A site made of exposed strands, flanked by loops and short helical stretches, poses a mixed chemical problem: a binder has to cover aromatic and aliphatic side chains while finding partners for the backbone groups and charges among them. Here the site belonged to a Rhodobacterales protein annotated as acetolactate synthase, and the binder was a nanobody.

The target sequence, possibly a single domain: MSRGIRHTAALGGILCWIGAATAAGQEEALAAVPSGLTLALMDKRIEAQPDGSDWARFRFVAPALAEGVGYDVVEGDFAHLCHEVALPDLQDRGRAVAQVVISLSSKELGFGEIQPEIIQFFEAFRIENDRCIWEAF

The starting nanobody: EVQLVESGGGVVQPGGSLRLSCAASGFTFRHYMMYWYRQAAGIERELIATINSVFDPYYVDSVKGRFTISRDNSENTMYLQMNSLRAEDTGLYYCARRNTGNGREFYWGQGTLVTVSS

This is the structural model for those sequences.
């Protein structure tokens, strides 16, 4: 007999599945980055800004950057990570932000640390109507 | 090819100010984190400030509150505003970009000399 959870107590099963589905969805999204490179989420934060808005920072490690992979190879990964990792995570947490900042680093580092030997790239997206808008100049 | 050209160095008295510029060419400037280093005589180059492509600055403790890094992506130029200069700020100032090829080193400019003397 199918579980009644899908019809009436789906929220209870959803709590278990939300955790598992979110984790599985994140792994699938990371595996689907346009570059095909291995990425791992290192850290995520919400930062309050002086104007009262919030920014979300999603920080990833991409070890291949240390091996000569340049920005051109990973350029498409930023928008993908914003749309497929950052937005779903923020929606699951009920958090609205004005911007999402995606960073890729060649190695783990603490938030706010600078190690000159570690290669880093950053891109920022304005969030409007649940969409990532790339504000590259 | 990547080129970085610093300018704006000079001789100033303690407490004075200078603004350094770094003109960049040969790459898409707006994508890259940029660095200021300095080198005093007989000492290895030391990091003093960075700015990433989303305008987050970083400063070493010795220059916090006195130096301001900035960038203008439309002009492919990075700046260092140096205020309240001290004798220990004397040195050759370099702008730099990480080399992403082998991950080994930086691309460097030739430097601009700052002399703080009374």
């Amino acid at each position: 007999m199918s579980r009644g959870i899908r019809h009436t107590a789906a929220l209870g099963g959803i709590l278990c599945w939300i955790g598992a589905a979110t984790a599985a969805g994140q792994e699938e999204a990371l595996a689907a980055v346009p570059s095909g490179l291995t990425l791992a989420l290192m850290d995520k934060r919400i930062e309050a800004q002086p104007d009262g808005s919030d920014w979300a920072r999603f920080r990833f490690v991409a070890p291949a950057l240390a091996e000569g992979v340049g920005y051109d190879v990973v350029e498409g990964d930023f928008a993908h990570l914003c749309h497929e990792v950052a937005l779903p995570d923020l929606q699951d947490r009920g958090r609205a932000v004005a911007q999402v900042v995606i960073s890729l680093s060649s190695k783990e580092l603490g938030f706010g640390e600078i190690q000159p030997e570690i290669i880093q790239f950053f891109e920022a997206f304005r969030i409007e109507n649940d969409r990532c808008i790339w504000e590259a100049f | 090819e990547v080129q970085l050209v610093e300018s704006g160095g000079g001789v100033v008295q303690p407490g004075g100010s200078l603004r350094l510029s770094c003109a960049a060419s040969g790459f898409t400037f707006r994508h890259y984190m940029m660095y200021w280093y300095r080198q005093a005589a007989g000492i290895e180059r030391e990091l003093i400030a960075t700015i990433n492509s989303v305008f987050d600055p970083y400063y070493v403790d010795s220059v916090k509150g006195r130096f301001t890094i900035s960038r203008d992506n439309s002009e492919n130029t990075m700046y260092l505003q140096m205020n309240s200069l001290r004798a220990e700020d004397t040195g050759l100032y370099y702008c730099a970009r990480r080399n992403t090829g082998n991950g080994r080193e930086f691309y460097w400019g030739q430097g601009t000399l700052v002399t703080v003397s009374s």

Residues were numbered sequentially along each chain, not by an antibody scheme. Each variant was made from the best design so far, called the parent, and compared with it. All structures and outcomes were computed, with no experiment behind them.

The series began with R30E in CDR1, where the binder's arginine rested against target Ala136. The predicted effect was strongly negative. The variant could not be placed reliably on the target, and since alanine is uncharged, the old contact did not explain why a charge reversal should cost so much.

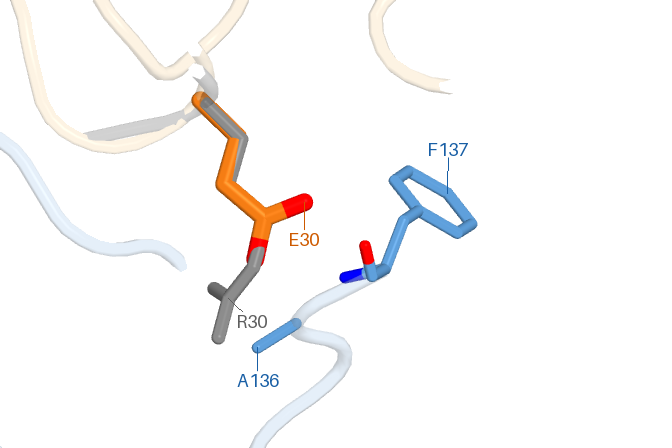
R30E is overlaid on the parent's pose near target Ala136 and Phe137, with the old side chain gray, the new one orange and target residues blue. Each close-up shows one of several predicted models, with close polar atoms joined by dashes; some don't hold up in repeat predictions, and the text doesn't count them.

H31A shortened the neighboring binder histidine, which lay against target Tyr71. Computed binding went down sharply, and no dependable bound arrangement emerged. A methyl group probably could not replace the flat, polar ring beside the tyrosine.

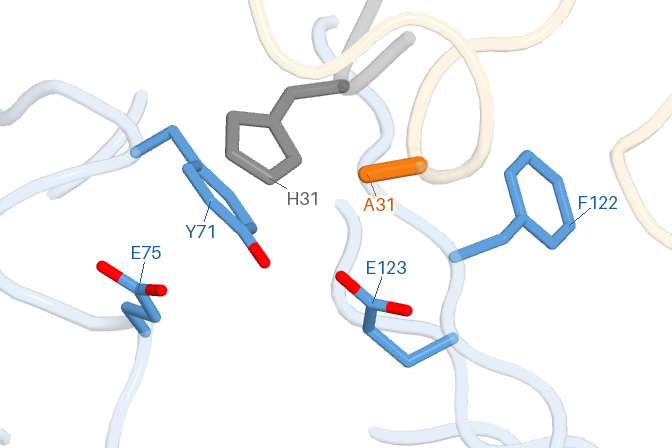
H31A is shown with target Tyr71, Glu75, Phe122 and Glu123.

In CDR2, N52W replaced an asparagine that contacted target Phe122. This was predicted to impair binding severely, leaving the binding mode unresolved. Although tryptophan can pair well with phenylalanine, the space here may have been too tight for it.

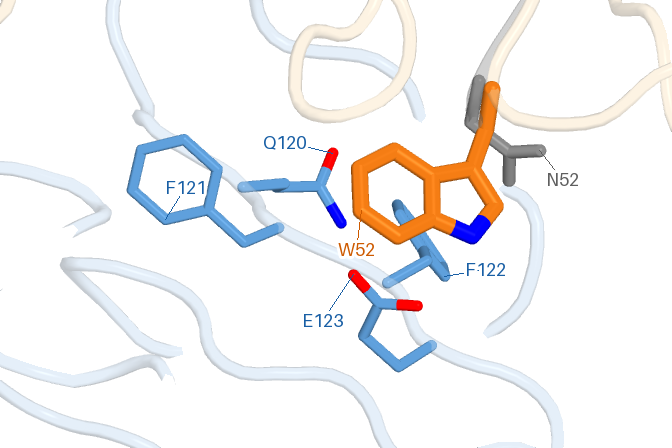
N52W is overlaid on the parent's pose beside target Gln120, Phe121, Phe122 and Glu123.

M33Y put an aromatic ring in place of a CDR1 methionine that only grazed target Ile114, Gln120 and Phe122. A large drop in computed binding followed, with no credible complex. The rigid ring perhaps could not fit where a flexible chain had.

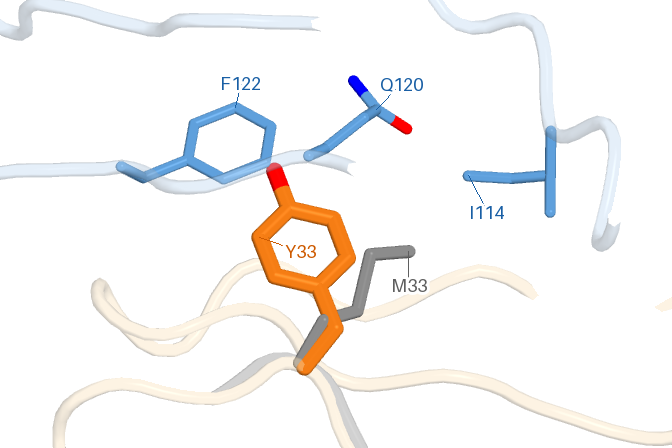
M33Y is overlaid on the parent's pose among target Ile114, Gln120 and Phe122.

G101K added a long, positively charged side chain in CDR3, where glycine had made marginal contact with target Gly68. The predicted effect was positive, and this variant became the parent. Lys101 itself still only brushed Gly68, but binder His31 gained a hydrogen bond to target Glu123, and binder Val54 came against target Val101. The benefit may therefore have been indirect, through a small shift in how the nanobody sat.

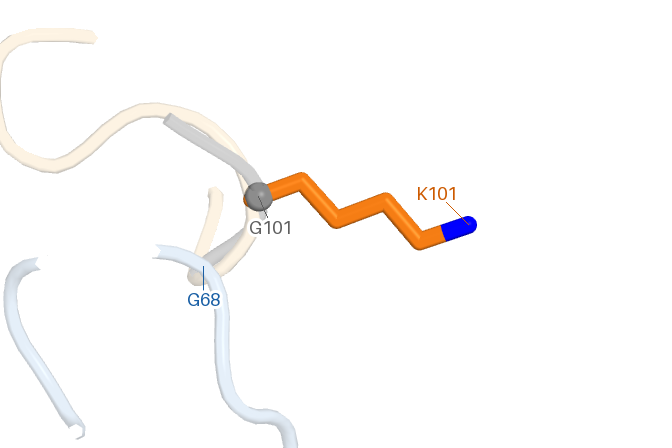
G101K is shown near target Gly68.

M33Y was then made in the Lys101 parent, whose Met33 pressed more closely on target Ile114. Computed binding again fell steeply, and the model settled on no trustworthy orientation. The same result in both backgrounds suggested that tyrosine's shape was poorly matched to this spot.

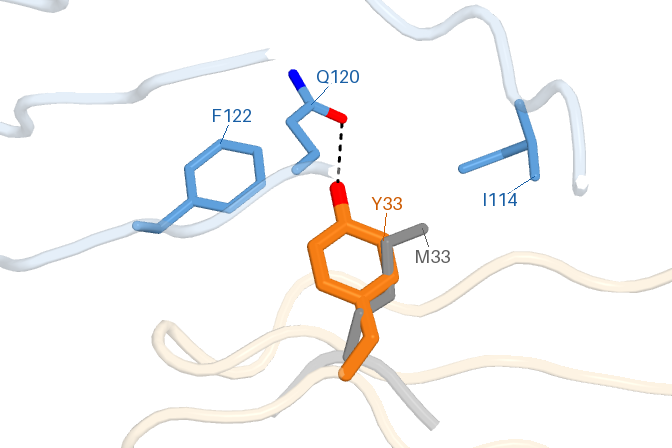
M33Y is shown with target Ile114, Gln120 and Phe122.

N52M exchanged the binder asparagine against target Phe122 for a flexible, nonpolar side chain. The predicted effect was heavily negative, with no reliable structure to inspect. Methionine and tryptophan both exceed asparagine in size and lack its amide, so either compactness or polarity could have mattered.

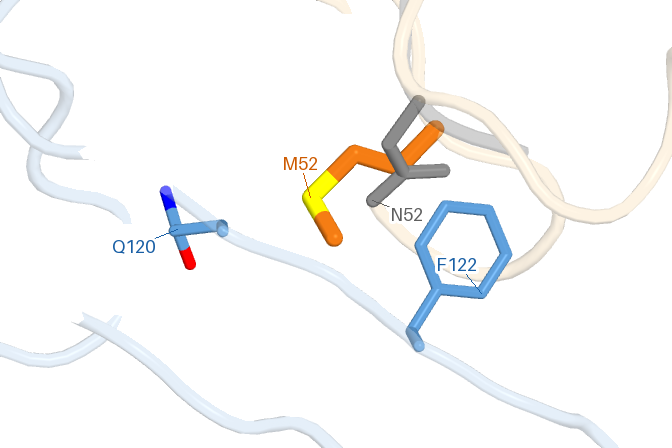
N52M is shown beside target Gln120 and Phe122.

H31I placed a branched hydrocarbon where the binder's histidine touched target Tyr71 and hydrogen-bonded to target Glu123. It was predicted to impair binding greatly, and the nanobody's placement became uncertain. Isoleucine offered more bulk than alanine but likewise lacked a ring and polar atoms, a plausible reason for both results.

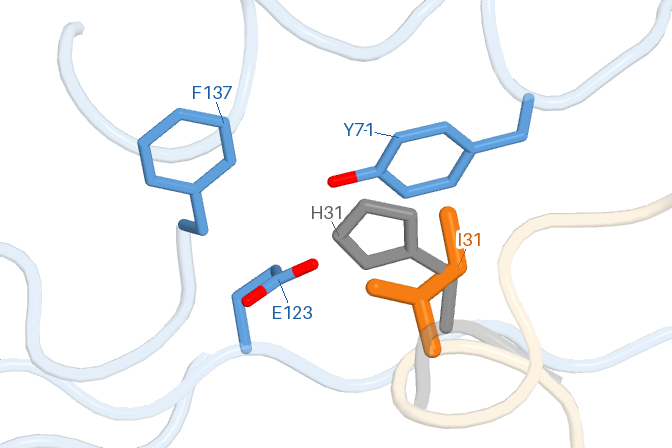
H31I is overlaid on the parent's pose near target Tyr71, Glu123 and Phe137.

D56Q neutralized and lengthened the CDR2 aspartate that formed a salt bridge with target Arg57. Computed binding went far down, and no well-defined complex remained. Glutamine can hydrogen-bond to arginine but cannot balance its charge, so the ion pair was probably an important anchor.

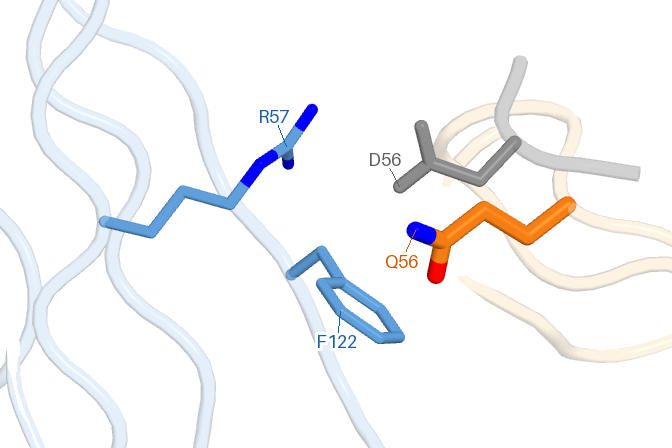
D56Q is shown with target Arg57 and Phe122.

S53M replaced a CDR2 serine that hydrogen-bonded to the backbone of target Phe122. The predicted effect was negative. Met53 lay against target Phe121 and Phe122, while binder Met33 and Thr50 gained contact with target Gln120 and Ile114, respectively. However, the backbone hydrogen bond disappeared, as did the bond from binder His31 to target Glu123. The added packing apparently did not repay those polar losses.

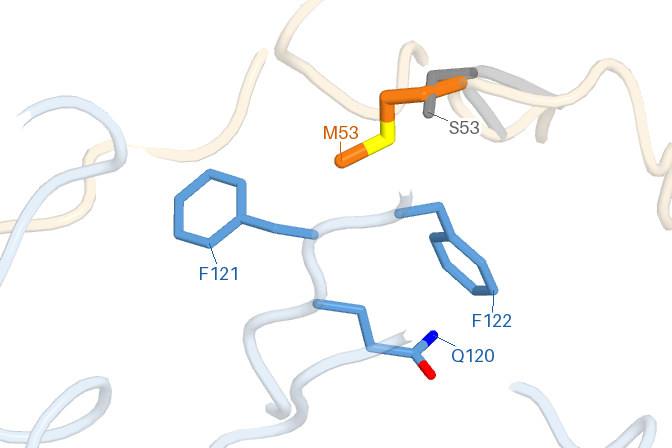
S53M is shown beside target Gln120, Phe121 and Phe122.

S53Y kept a hydroxyl in place of the serine that bonded to target Phe122, but mounted it on a ring. Computed binding dropped drastically, without a convincing bound geometry. Like methionine, tyrosine probably could not reproduce serine's short reach to the backbone, and its rigid bulk would have been harder to accommodate.

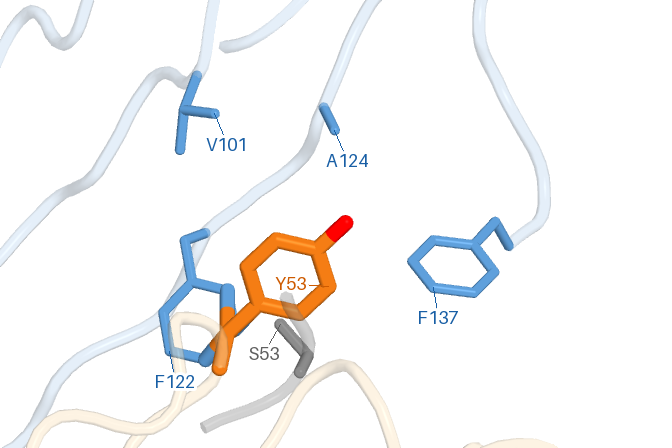
S53Y is shown among target Val101, Phe122, Ala124 and Phe137.

In CDR3, F106M removed an aromatic ring that sat against target Pro116. The substitution was predicted to improve binding and was carried forward with G101K. Met106 only skimmed Pro116, and binder Arg98 lost its hydrogen bond to the backbone of target Glu117. These contact changes did not explain the gain.

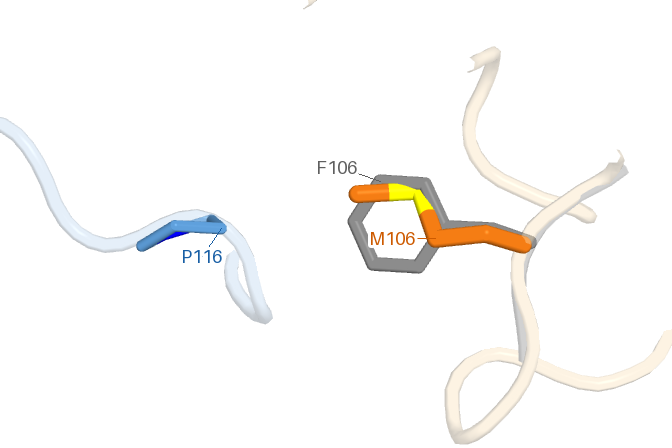
F106M is shown next to target Pro116.

G103P introduced proline at a CDR3 glycine that lay just within reach of target Glu117 and Ile119. Computed binding went up, and Pro103 joined Lys101 and Met106 in the parent. Its ring nestled against target Ala66, Gly68 and Ile119. Proline likely supplied nonpolar surface that glycine lacked, and its restricted backbone may also have steadied the loop.

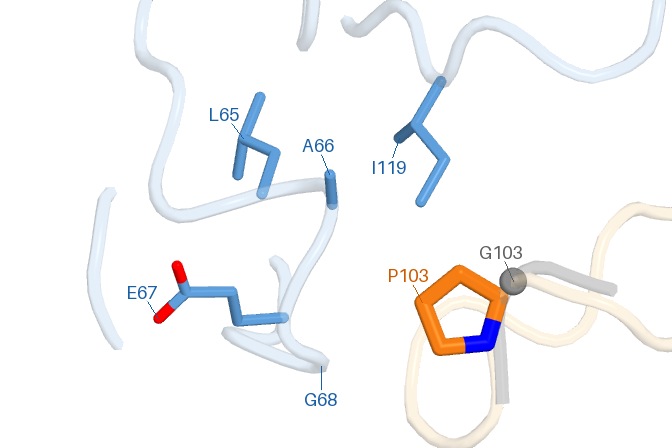
G103P is shown with target Leu65, Ala66, Glu67, Gly68 and Ile119.

H31L changed the binder histidine that by now hydrogen-bonded to both target Tyr71 and Glu123 while still leaning on the tyrosine. The predicted effect was strongly negative, and no secure placement was found. Together with alanine and isoleucine, leucine suggested that an aliphatic group could not stand in for a ring able both to pack and to hydrogen-bond.

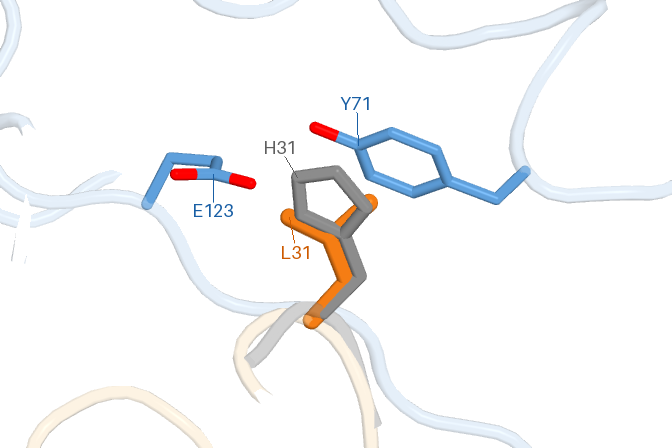
H31L is overlaid on the parent's pose beside target Tyr71 and Glu123.

T50V swapped a hydroxyl for a methyl on a CDR2 threonine that scarcely met target Ile114. This was predicted to impair binding severely, leaving no dependable model of the complex. So light a contact did not account for the loss, though the hydroxyl may have helped organize the nanobody itself.

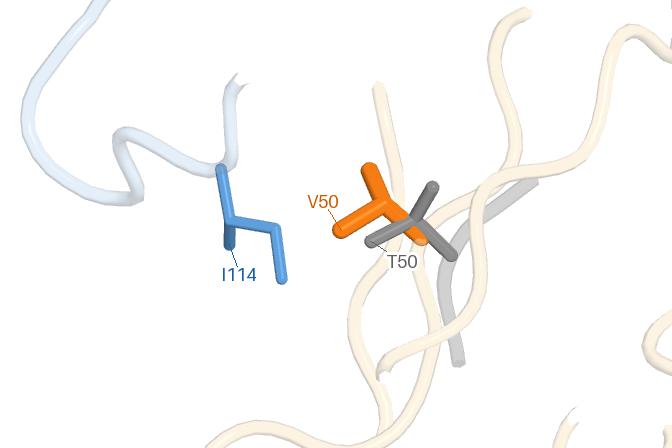
T50V is shown near target Ile114.

T100L enlarged a CDR3 threonine that was tucked against target Ile119 and Phe121. Computed binding went down by a wide margin. Leu100 kept both partners, but binder Arg98 traded its packing against target Ile119 for packing against Pro116, and binder Pro103 lost its close contact with target Gly68. The larger side chain may have displaced its neighbors in the loop, even though its chemistry suited the nonpolar patch.

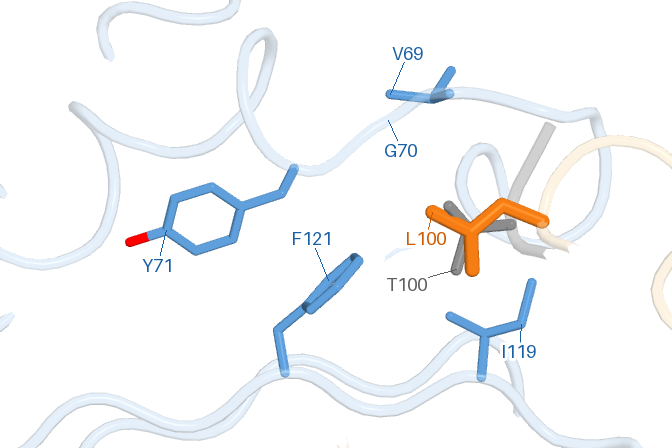
T100L is shown with target Val69, Gly70, Tyr71, Ile119 and Phe121.

The best design overall was G101K+F106M+G103P, with all its substitutions in CDR3. Its predicted binding was far better than that of the starting nanobody, and its interface was modelled with confidence.

Its sequence: EVQLVESGGGVVQPGGSLRLSCAASGFTFRHYMMYWYRQAAGIERELIATINSVFDPYYVDSVKGRFTISRDNSENTMYLQMNSLRAEDTGLYYCARRNTKNPREMYWGQGTLVTVSS

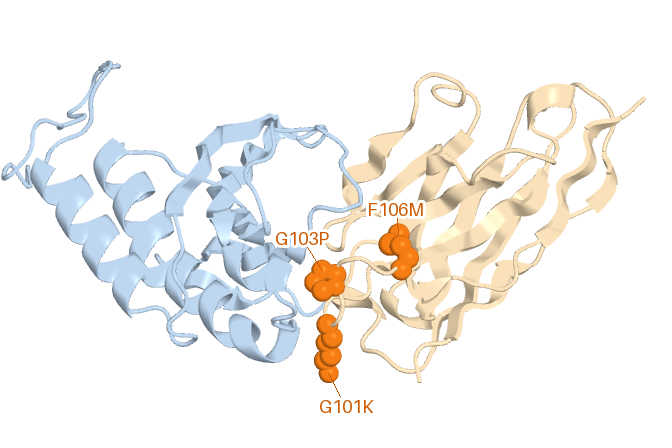
The whole final complex is shown with the target pale blue, the binder pale orange and the side chains of G101K+F106M+G103P as orange spheres.

Against this target, the predictions favored compact, well-placed polar side chains in the binder's CDR1 and CDR2. These were histidine at 31 for target Tyr71 and Glu123, asparagine at 52 against target Phe122, serine at 53 for that residue's backbone, and a negative charge at 56 for target Arg57. Around them, binder Tyr32 covered target Phe121, binder Val54 met target Val101 and the strand from Phe122 to Ala124, binder Tyr58 lay on target Ile114, and binder Tyr35 and Leu47 contacted target Pro116. Binder Arg98 bonded to the backbone of that proline and rested on target Ile119. These surrounding positions were never varied, so their preferences remained untested.

In CDR3, the predictions favored threonine over leucine at 100, proline at 103 against target Ala66, Gly68 and Ile119, and, for less evident reasons, lysine at 101 and methionine at 106. They disfavored glutamate in place of binder Arg30, tyrosine in place of Met33 and valine in place of Thr50. Most consistently, they argued against aliphatic residues at 31 and against trading the small polar side chains at 52 and 53 for hydrophobic bulk, however inviting the target's aromatic surface looked.